# Editing a minibinder against a bacterial HEAT repeat protein

The surface covered by the binder ran across the stacked helices of a bacterial HEAT repeat protein, from a largely nonpolar patch at the N-terminus, over a central stretch of mixed character, to a glutamate-rich region near the C-terminus. The binder was a 74-residue minibinder with four helices. Every structure and binding outcome described here came from computation, not measurement.

Target sequence: MRAVTAALATVDVASPAVEDAALVLANVCRVAPGQCAALEAALGHGRASVRRAAAGAVGRVGEAAVPLLPRLVPMLQDEEDVAGAALESLGALASLAPGVATPALLEQVRTVEGARLYLALTALRSLVEDARRKGAPLPALPGLEASLHRAVKEGEPAIRVEALTLLGLTGPASPDVLERVSGRLQDTNPSVAACAAVALLRLDASSPAVVALLEFQLRAVEAPEQQEAALSALEDVELATLSRVKEMLRRVTDTSSGPGRDSVRRLLERLP

Starting binder sequence: MTREEFRDIQRRMRRFMFFDPEFANERLRRYYRILMEFANPEQRREFRRFFRRHLLPYLNERIDPRLGFRFLRL

Predicted complex (target, then binder):
Amino acid sequence: MRAVTAALATVDVASPAVEDAALVLANVCRVAPGQCAALEAALGHGRASVRRAAAGAVGRVGEAAVPLLPRLVPMLQDEEDVAGAALESLGALASLAPGVATPALLEQVRTVEGARLYLALTALRSLVEDARRKGAPLPALPGLEASLHRAVKEGEPAIRVEALTLLGLTGPASPDVLERVSGRLQDTNPSVAACAAVALLRLDASSPAVVALLEFQLRAVEAPEQQEAALSALEDVELATLSRVKEMLRRVTDTSSGPGRDSVRRLLERLP
Amino acid sequence: MTREEFRDIQRRMRRFMFFDPEFANERLRRYYRILMEFANPEQRREFRRFFRRHLLPYLNERIDPRLGFRFLRL
Repeated sequence: MRAVTAALATVDVASPAVEDAALVLANVCRVAPGQCAALEAALGHGRASVRRAAAGAVGRVGEAAVPLLPRLVPMLQDEEDVAGAALESLGALASLAPGVATPALLEQVRTVEGARLYLALTALRSLVEDARRKGAPLPALPGLEASLHRAVKEGEPAIRVEALTLLGLTGPASPDVLERVSGRLQDTNPSVAACAAVALLRLDASSPAVVALLEFQLRAVEAPEQQEAALSALEDVELATLSRVKEMLRRVTDTSSGPGRDSVRRLLERLP
Repeated sequence: MTREEFRDIQRRMRRFMFFDPEFANERLRRYYRILMEFANPEQRREFRRFFRRHLLPYLNERIDPRLGFRFLRL
């Protein structure tokens, strides 16, 4: 047993042998696509710990697991840990089979709360981000806007962040969306406020308030949580969106000192 | 540390944020020590990015701020 594996075992009470067996089955499926039967059988095992391990392992198989994705969908109704693992695997493979994954993820976002809602949102975000990187059209996302508005209003901080990010990525830039996102510029959580600002940049709805919020956070050298919120929100933004704050980034780089300045300069350096 | 072990830590840490804060912080401290001992510089950079993307919203709310800043400086 590797020293890392032994150290990981001291953190969790999970059964390492079951998880190791599921990884072996996943590796077999990955290298020999016609030999996924054992992994698929484990998805239906009588013990939840086995189903959880198998469901989590599916996401590690890659493209060979695409035929198994329909089998994961009903597992979203299993015990919480099993459903979470199934959801993580569905999210990891969603871009390979959006026709199967997208409806299941949308239903989860509409109906679940807490950790499952967070996982479903991160999965949808990954799917949307992948489509945008490829220049592909976004899949149909019926009912998502309403679910995102609820998540922004009622969700925990990470859920509010994911929902705002999705609103910015998917739009539309309607008055209703713009009003609700703009209201989150006043959110007391710095990460939520920063993500609202970035969402407005993505929707091509920048304003002096958007720029002022991000500049305030980036300049907050004595409040590193403010700086990290803005840097994190801007880190994965497309160049066209980032360019809308180019002058602000230049201003901060040229006129500030102390922590975070090099990170802002690196963002600026991404722009022509 | 292997790619799979590193990703497994990330998966486990995302789930801890939905547990009781005392339990979550106890587990995060153990994972910080594991990352300090076994993660290479490239994995440390990748983990700081992961932390910013997924865990930062909980800084000062569920995560002990001192522990959170240790991860940000990993």

Each mutant was built from, and compared with, the current lead, which at first was the starting binder. All edits were made in the binder.

1. R14M, F18V, R53E and P57L together greatly reduced predicted binding. In the current lead, binder Phe18 lay against target Gly114, Ala115, Tyr118 and Ile159, while binder Pro57 nestled among target Pro157, Ala158, Val161 and Ser191. Binder Arg53 formed a salt bridge with target Asp236, and binder Arg14 only grazed the surface. The mutant could not be placed reliably, so a shrunken nonpolar contact, a reversed charge and a poor fit at position 57 were all possible causes.

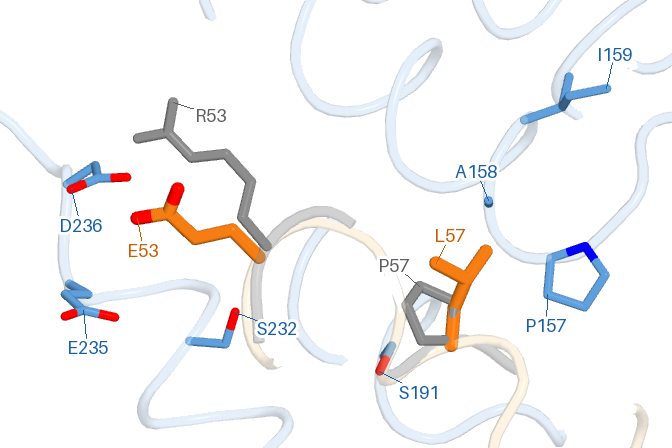
P57L and R53E, laid onto the earlier design's pose near target Pro157, Ala158 and Asp236, with old side chains gray, new ones orange and target residues blue. Dashes in these pictures mark polar contacts in a single prediction; the discussion ignores those that don't recur across predictions.

2. With R30K, F38L, R52F and R62F, the modelled interaction got much weaker. Binder Arg52 and Arg62 had formed salt bridges with target Glu228 and Glu156, which phenylalanine cannot do. Binder Arg30 had hydrogen-bonded to the backbone of target Thr10, and binder Phe38 had covered target Ala3 and Val4. Losing the charge pairs was a plausible cause, but no dependable pose emerged to show it.

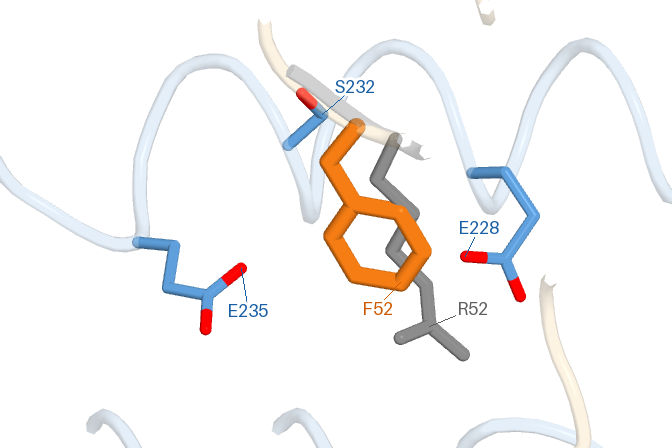
R52F with target Glu228, Ser232 and Glu235.

3. The combination R15F, F16R, L56A and F69L was predicted to weaken binding. Binder Arg15 and Phe16 had been marginal to the interface, whereas binder Leu56 rested on target Glu228 and binder Phe69 on target Pro224. Trimming the latter pair may have removed useful contact surface, although the mutant's position on the target was uncertain.

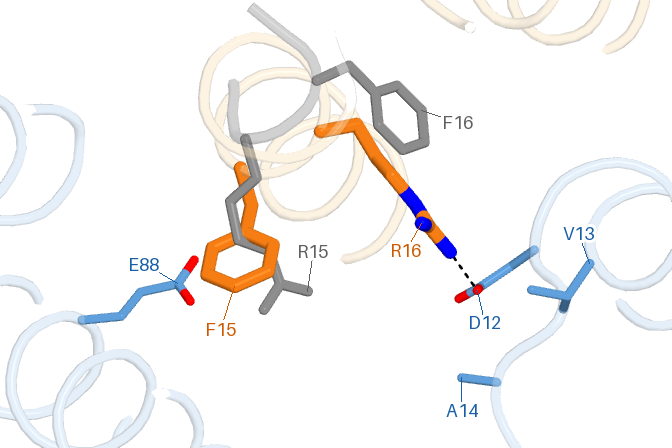
R15F and F16R with target Asp12 and Glu88.

4. E4D and L59I were expected to hurt binding severely. Binder Glu4 had made a salt bridge with target Arg60, and binder Leu59, in a loop, had leaned on target Glu225. Aspartate keeps the charge on a shorter arm, and isoleucine moves the branch closer to the backbone. No trustworthy pose was obtained, and the old contacts did not explain so large a loss.

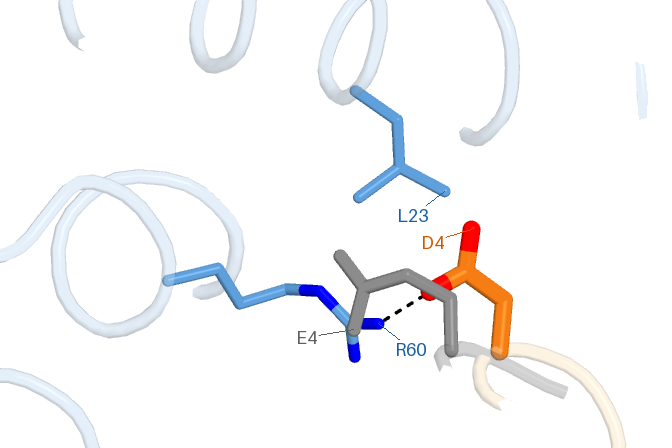
E4D with target Leu23 and Arg60.

5. Pairing E4D with F38Y improved predicted binding, and this mutant became the current lead. Binder Tyr38 covered target Ala3 and Val4 as phenylalanine had, with an added hydroxyl that could suit a partly exposed site. Binder Asp4 only brushed target Arg60, giving up the salt bridge in this model, while binder Asn60 gained contact with target Glu225. Neither edit could be credited alone, but E4D was evidently tolerable in this pairing.

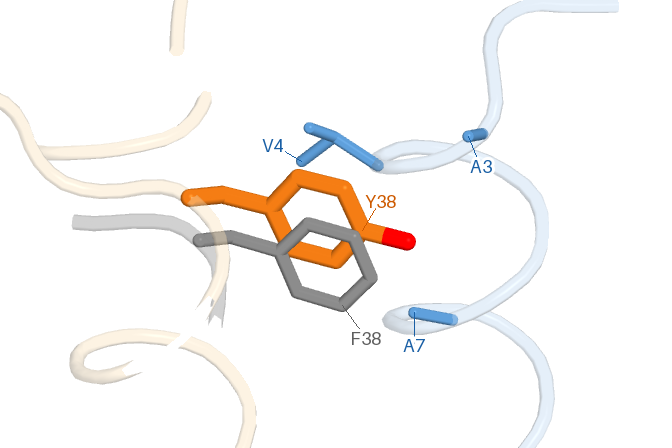
F38Y with target Ala3, Val4 and Ala7.

6. I9L, D20E, N40T and F69R made the modelled interaction stronger, and all were carried forward. Binder Leu9 kept isoleucine's contact with target Leu8, and binder positions 20 and 40 stayed off the interface. Binder Arg69 lay against target Pro224 as the ring had, while bringing positive charge to an acidic region, which may have helped. Elsewhere, binder Phe19 reached target Ala115 and binder Arg53 paired with target Glu162, though some hydrogen bonds were lost.

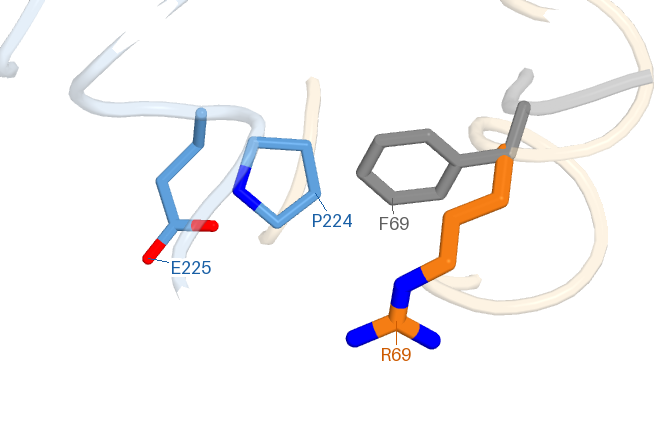
F69R with target Pro224 and Glu225.

7. R33E and P65R were predicted to strengthen binding, giving a new lead. Binder position 33 had no lasting target contact before or after. Binder Pro65 had none either, but Arg65 stretched along target Ala223 and Pro224 and formed a salt bridge with target Glu225. Binder Arg69 also gained a hydrogen bond to the backbone of target Glu222. The new charge pair was the likeliest explanation, although P65R was not tested alone.

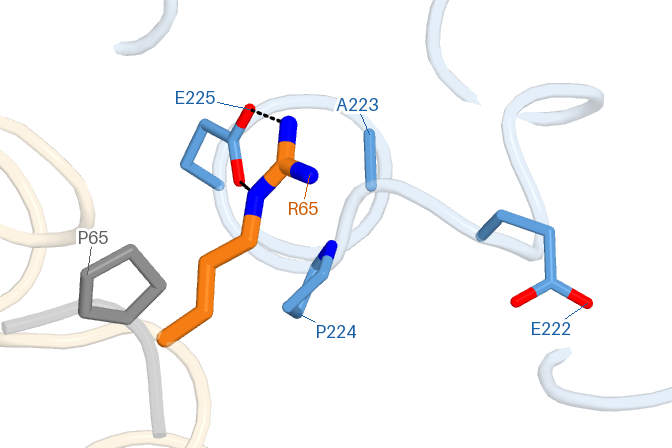
P65R with target Ala223, Pro224 and Glu225.

8. After F6L, F23L and L59I, predicted binding was essentially unchanged, and the current lead was kept. Binder positions 6 and 23 made no stable contact with either side chain. Binder Leu59 had touched target Pro224 and Glu225, whereas Ile59 reached only Glu225. Both edits of mutant 4 had now been tolerated in other settings, suggesting that their effects depended on the surrounding sequence.

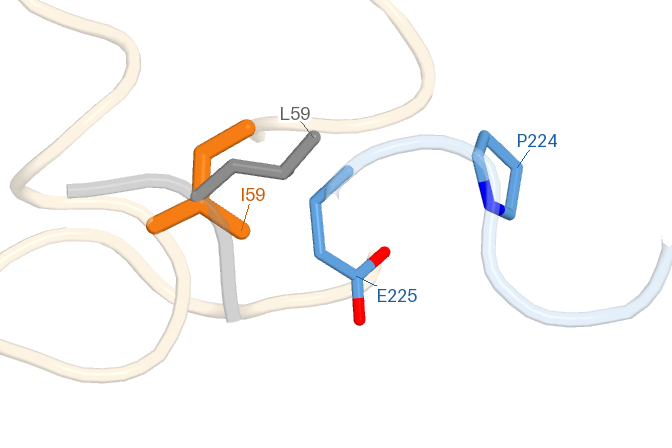
L59I with target Pro224 and Glu225.

9. Predicted binding fell sharply with R11E and Y31E. Binder Tyr31 had covered target Leu8 and Val11, a nonpolar patch poorly suited to a carboxylate, and Glu31 made no lasting contact. Binder Arg11 had lain against target Glu88, though also near target Arg60. Glu11 instead set a negative charge beside Glu88. The binder shifted and lost contacts with target Val4, and either edit could have contributed.

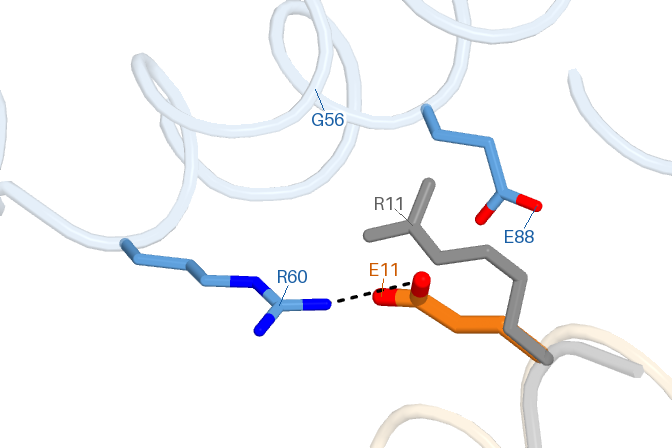
R11E with target Arg60 and Glu88.

10. R3E, F16L and N60D were expected to help binding, and this mutant took over as the current lead. Binder Glu3 came within grazing distance of target Arg60, where arginine had made no contact, so the charge reversal may have been favorable. Yet binder Leu16 gave up phenylalanine's contact with target Asp12, and binder Asp60 traded asparagine's hydrogen bond to target Glu225 for a like-charge approach. Binder His54 gained packing against target Tyr118, but overall the contacts explained the gain poorly.

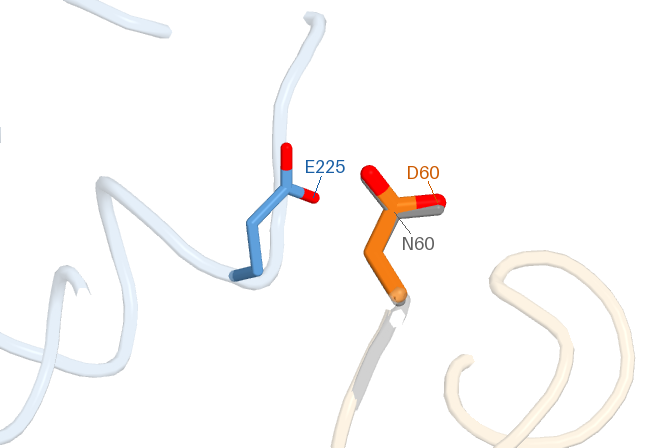
N60D with target Glu225.

11. Y31K, R53Q and L59I left the modelled interaction far weaker. Binder Lys31 lost tyrosine's cover of target Leu8 and Val11 and its hydrogen bond to target Asp12. Binder Gln53 hydrogen-bonded to target Asp236 in place of arginine's salt bridge with target Glu162, and binder Ile59 again missed target Pro224. Since neither charge had held contact at position 31, the aromatic ring probably mattered, though other edits accompanied both substitutions.

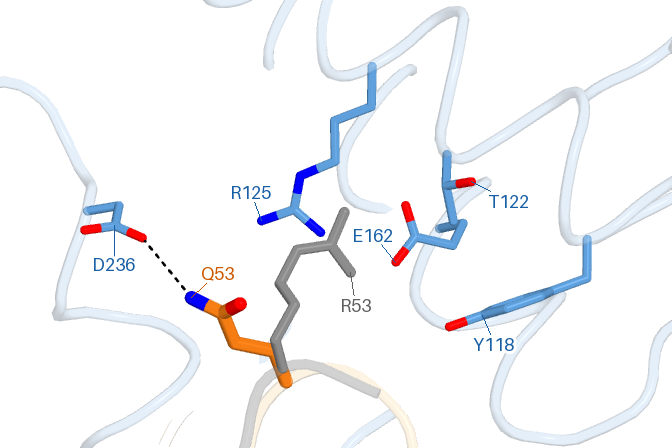
R53Q with target Arg125, Glu162 and Asp236.

12. E3D with F18N was predicted to weaken binding drastically. Binder Glu3 had only skimmed target Arg60, but binder Phe18 had spanned target Gly114, Ala115, Tyr118, Glu156 and Ile159. No reliable pose was found. F18N was the likelier cause, because a small polar amide cannot cover that surface as a ring does. The smaller valine had likewise been part of a large loss in mutant 1.

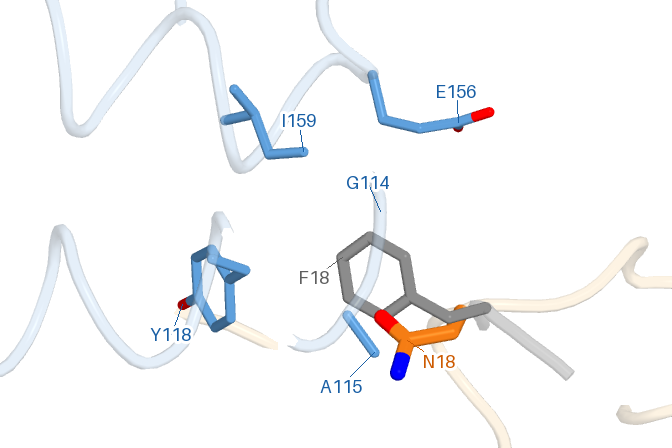
F18N, laid onto the earlier design's pose, with target Ala115, Tyr118 and Ile159.

13. M1F and E3V made no appreciable difference to predicted binding and were not kept. Binder Phe1 touched target Val4 as methionine had, and binder Val3 lost the faint contact with target Arg60. Some polar contacts with target Val11 and Asp12 also disappeared. The result suggested that an acid at binder position 3 was not essential.

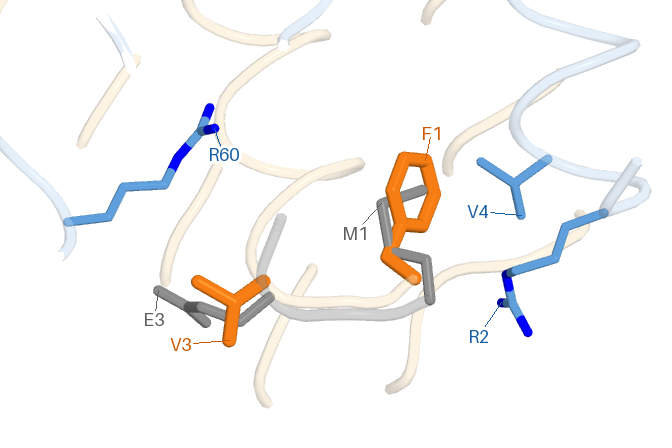
M1F and E3V with target Val4 and Arg60.

14. P57L and R69L reduced predicted binding by a wide margin. Besides sitting snugly among target Pro157, Ala158, Val161 and Ser191, binder Pro57 had hydrogen-bonded through its backbone to target Asn189. Leucine is bulkier and lacks proline's backbone constraint. Binder Arg69 had engaged target Glu222 and Pro224. The mutant's placement was uncertain, and both substitutions had appeared in earlier losses, so neither could be singled out.

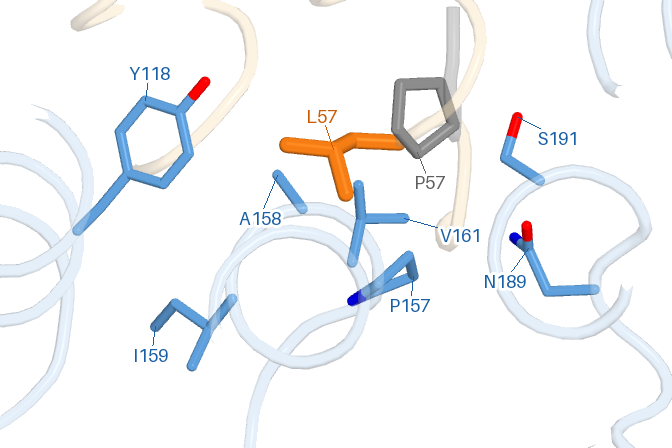
P57L, laid onto the earlier design's pose, with target Pro157, Ala158, Val161 and Asn189.

15. L56Y and L59F were expected to hurt binding badly. Binder Leu56 had rested on target Glu228, and binder Leu59 on target Pro224 and Glu225. Rigid aromatic rings may have been too large for these sites, although there was no credible pose in which to confirm crowding.

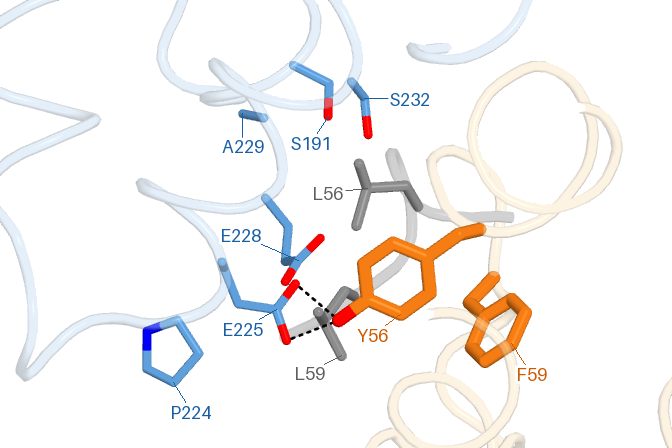
L56Y and L59F with target Pro224, Glu225 and Glu228.

16. The modelled interaction got much weaker with E3Q, R7K, Y58H and R65F. Binder positions 3 and 7 lost only fleeting contact with target Arg60. Binder His58 kept tyrosine's contact with target Ala158 but no longer reached target Pro157. Binder Phe65 lay against target Glu225 without being able to form arginine's salt bridge. New salt bridges elsewhere apparently did not compensate.

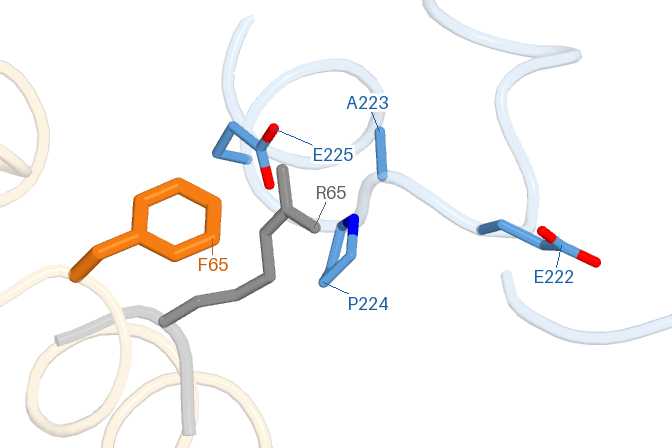
R65F with target Pro224 and Glu225.

17. R11N and R65F brought a large drop in predicted binding. Binder Arg11 had lain against target Glu88, which the shorter Asn11 scarcely reached. Binder Phe65 touched target Pro224, but the salt bridge to target Glu225 was gone again, and binder Arg15 lost its pairing with target Asp81. Together with mutants 7 and 16, this supported a role for positive charge at position 65, without excluding a cost from R11N.

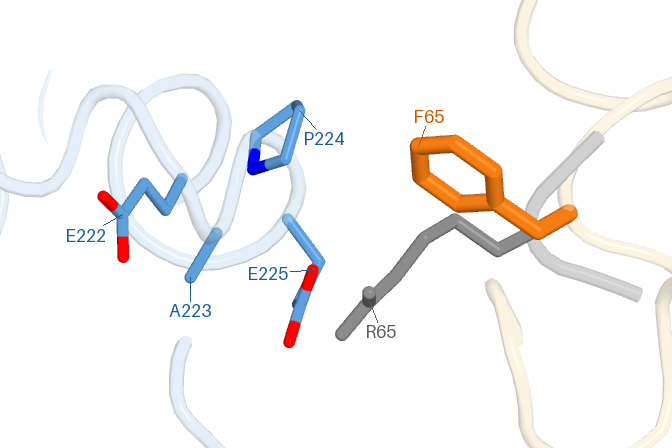
R65F with target Glu222, Ala223, Pro224 and Glu225.

The best design overall was mutant 10, which carried R3E, E4D, I9L, F16L, D20E, R33E, F38Y, N40T, N60D, P65R and F69R. Its predicted binding was far better than that of the starting binder, and its interface was modelled with confidence.

Final binder sequence: MTEDEFRDLQRRMRRLMFFEPEFANERLRRYYEILMEYATPEQRREFRRFFRRHLLPYLDERIDRRLGRRFLRL

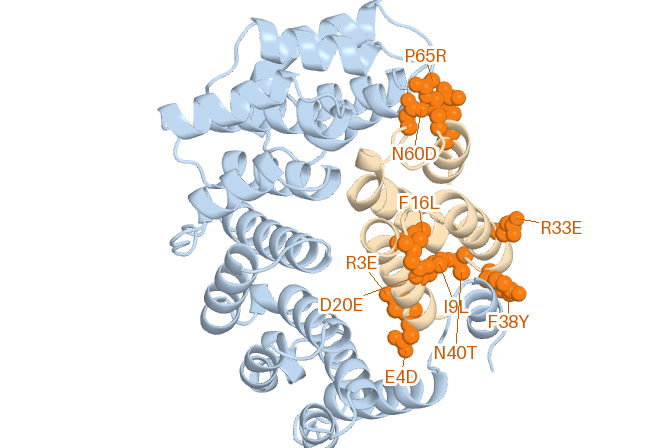
The whole final complex, with the target pale blue, the binder pale orange and side chains that differ from the start as orange spheres.

Because edits always came in groups, this target's preferences were inferred from recurring patterns. The predictions favored aromatic cover for its nonpolar patches: binder Phe18 over target Ala115, Tyr118 and Ile159, binder Tyr31 over target Leu8 and Val11, and binder Tyr38 over target Ala3 and Val4. They favored compact Pro57 in the binder beside target Pro157 and Ala158, and medium aliphatic side chains at binder positions 56 and 59.

Along the target's acidic surface, the predictions favored arginine, most clearly at binder position 65 opposite target Glu225. The best design also placed binder Arg11 at target Glu88, binder Arg52 at target Glu228 and Glu235, binder Arg53 at target Glu162, binder Arg62 at target Glu156, and binder Arg69 at target Glu222 and Pro224. The changes to avoid, as the predictions had it, were removing those positive charges, shrinking Phe18, putting a charge at position 31, replacing Pro57 with leucine, and placing rings at both 56 and 59.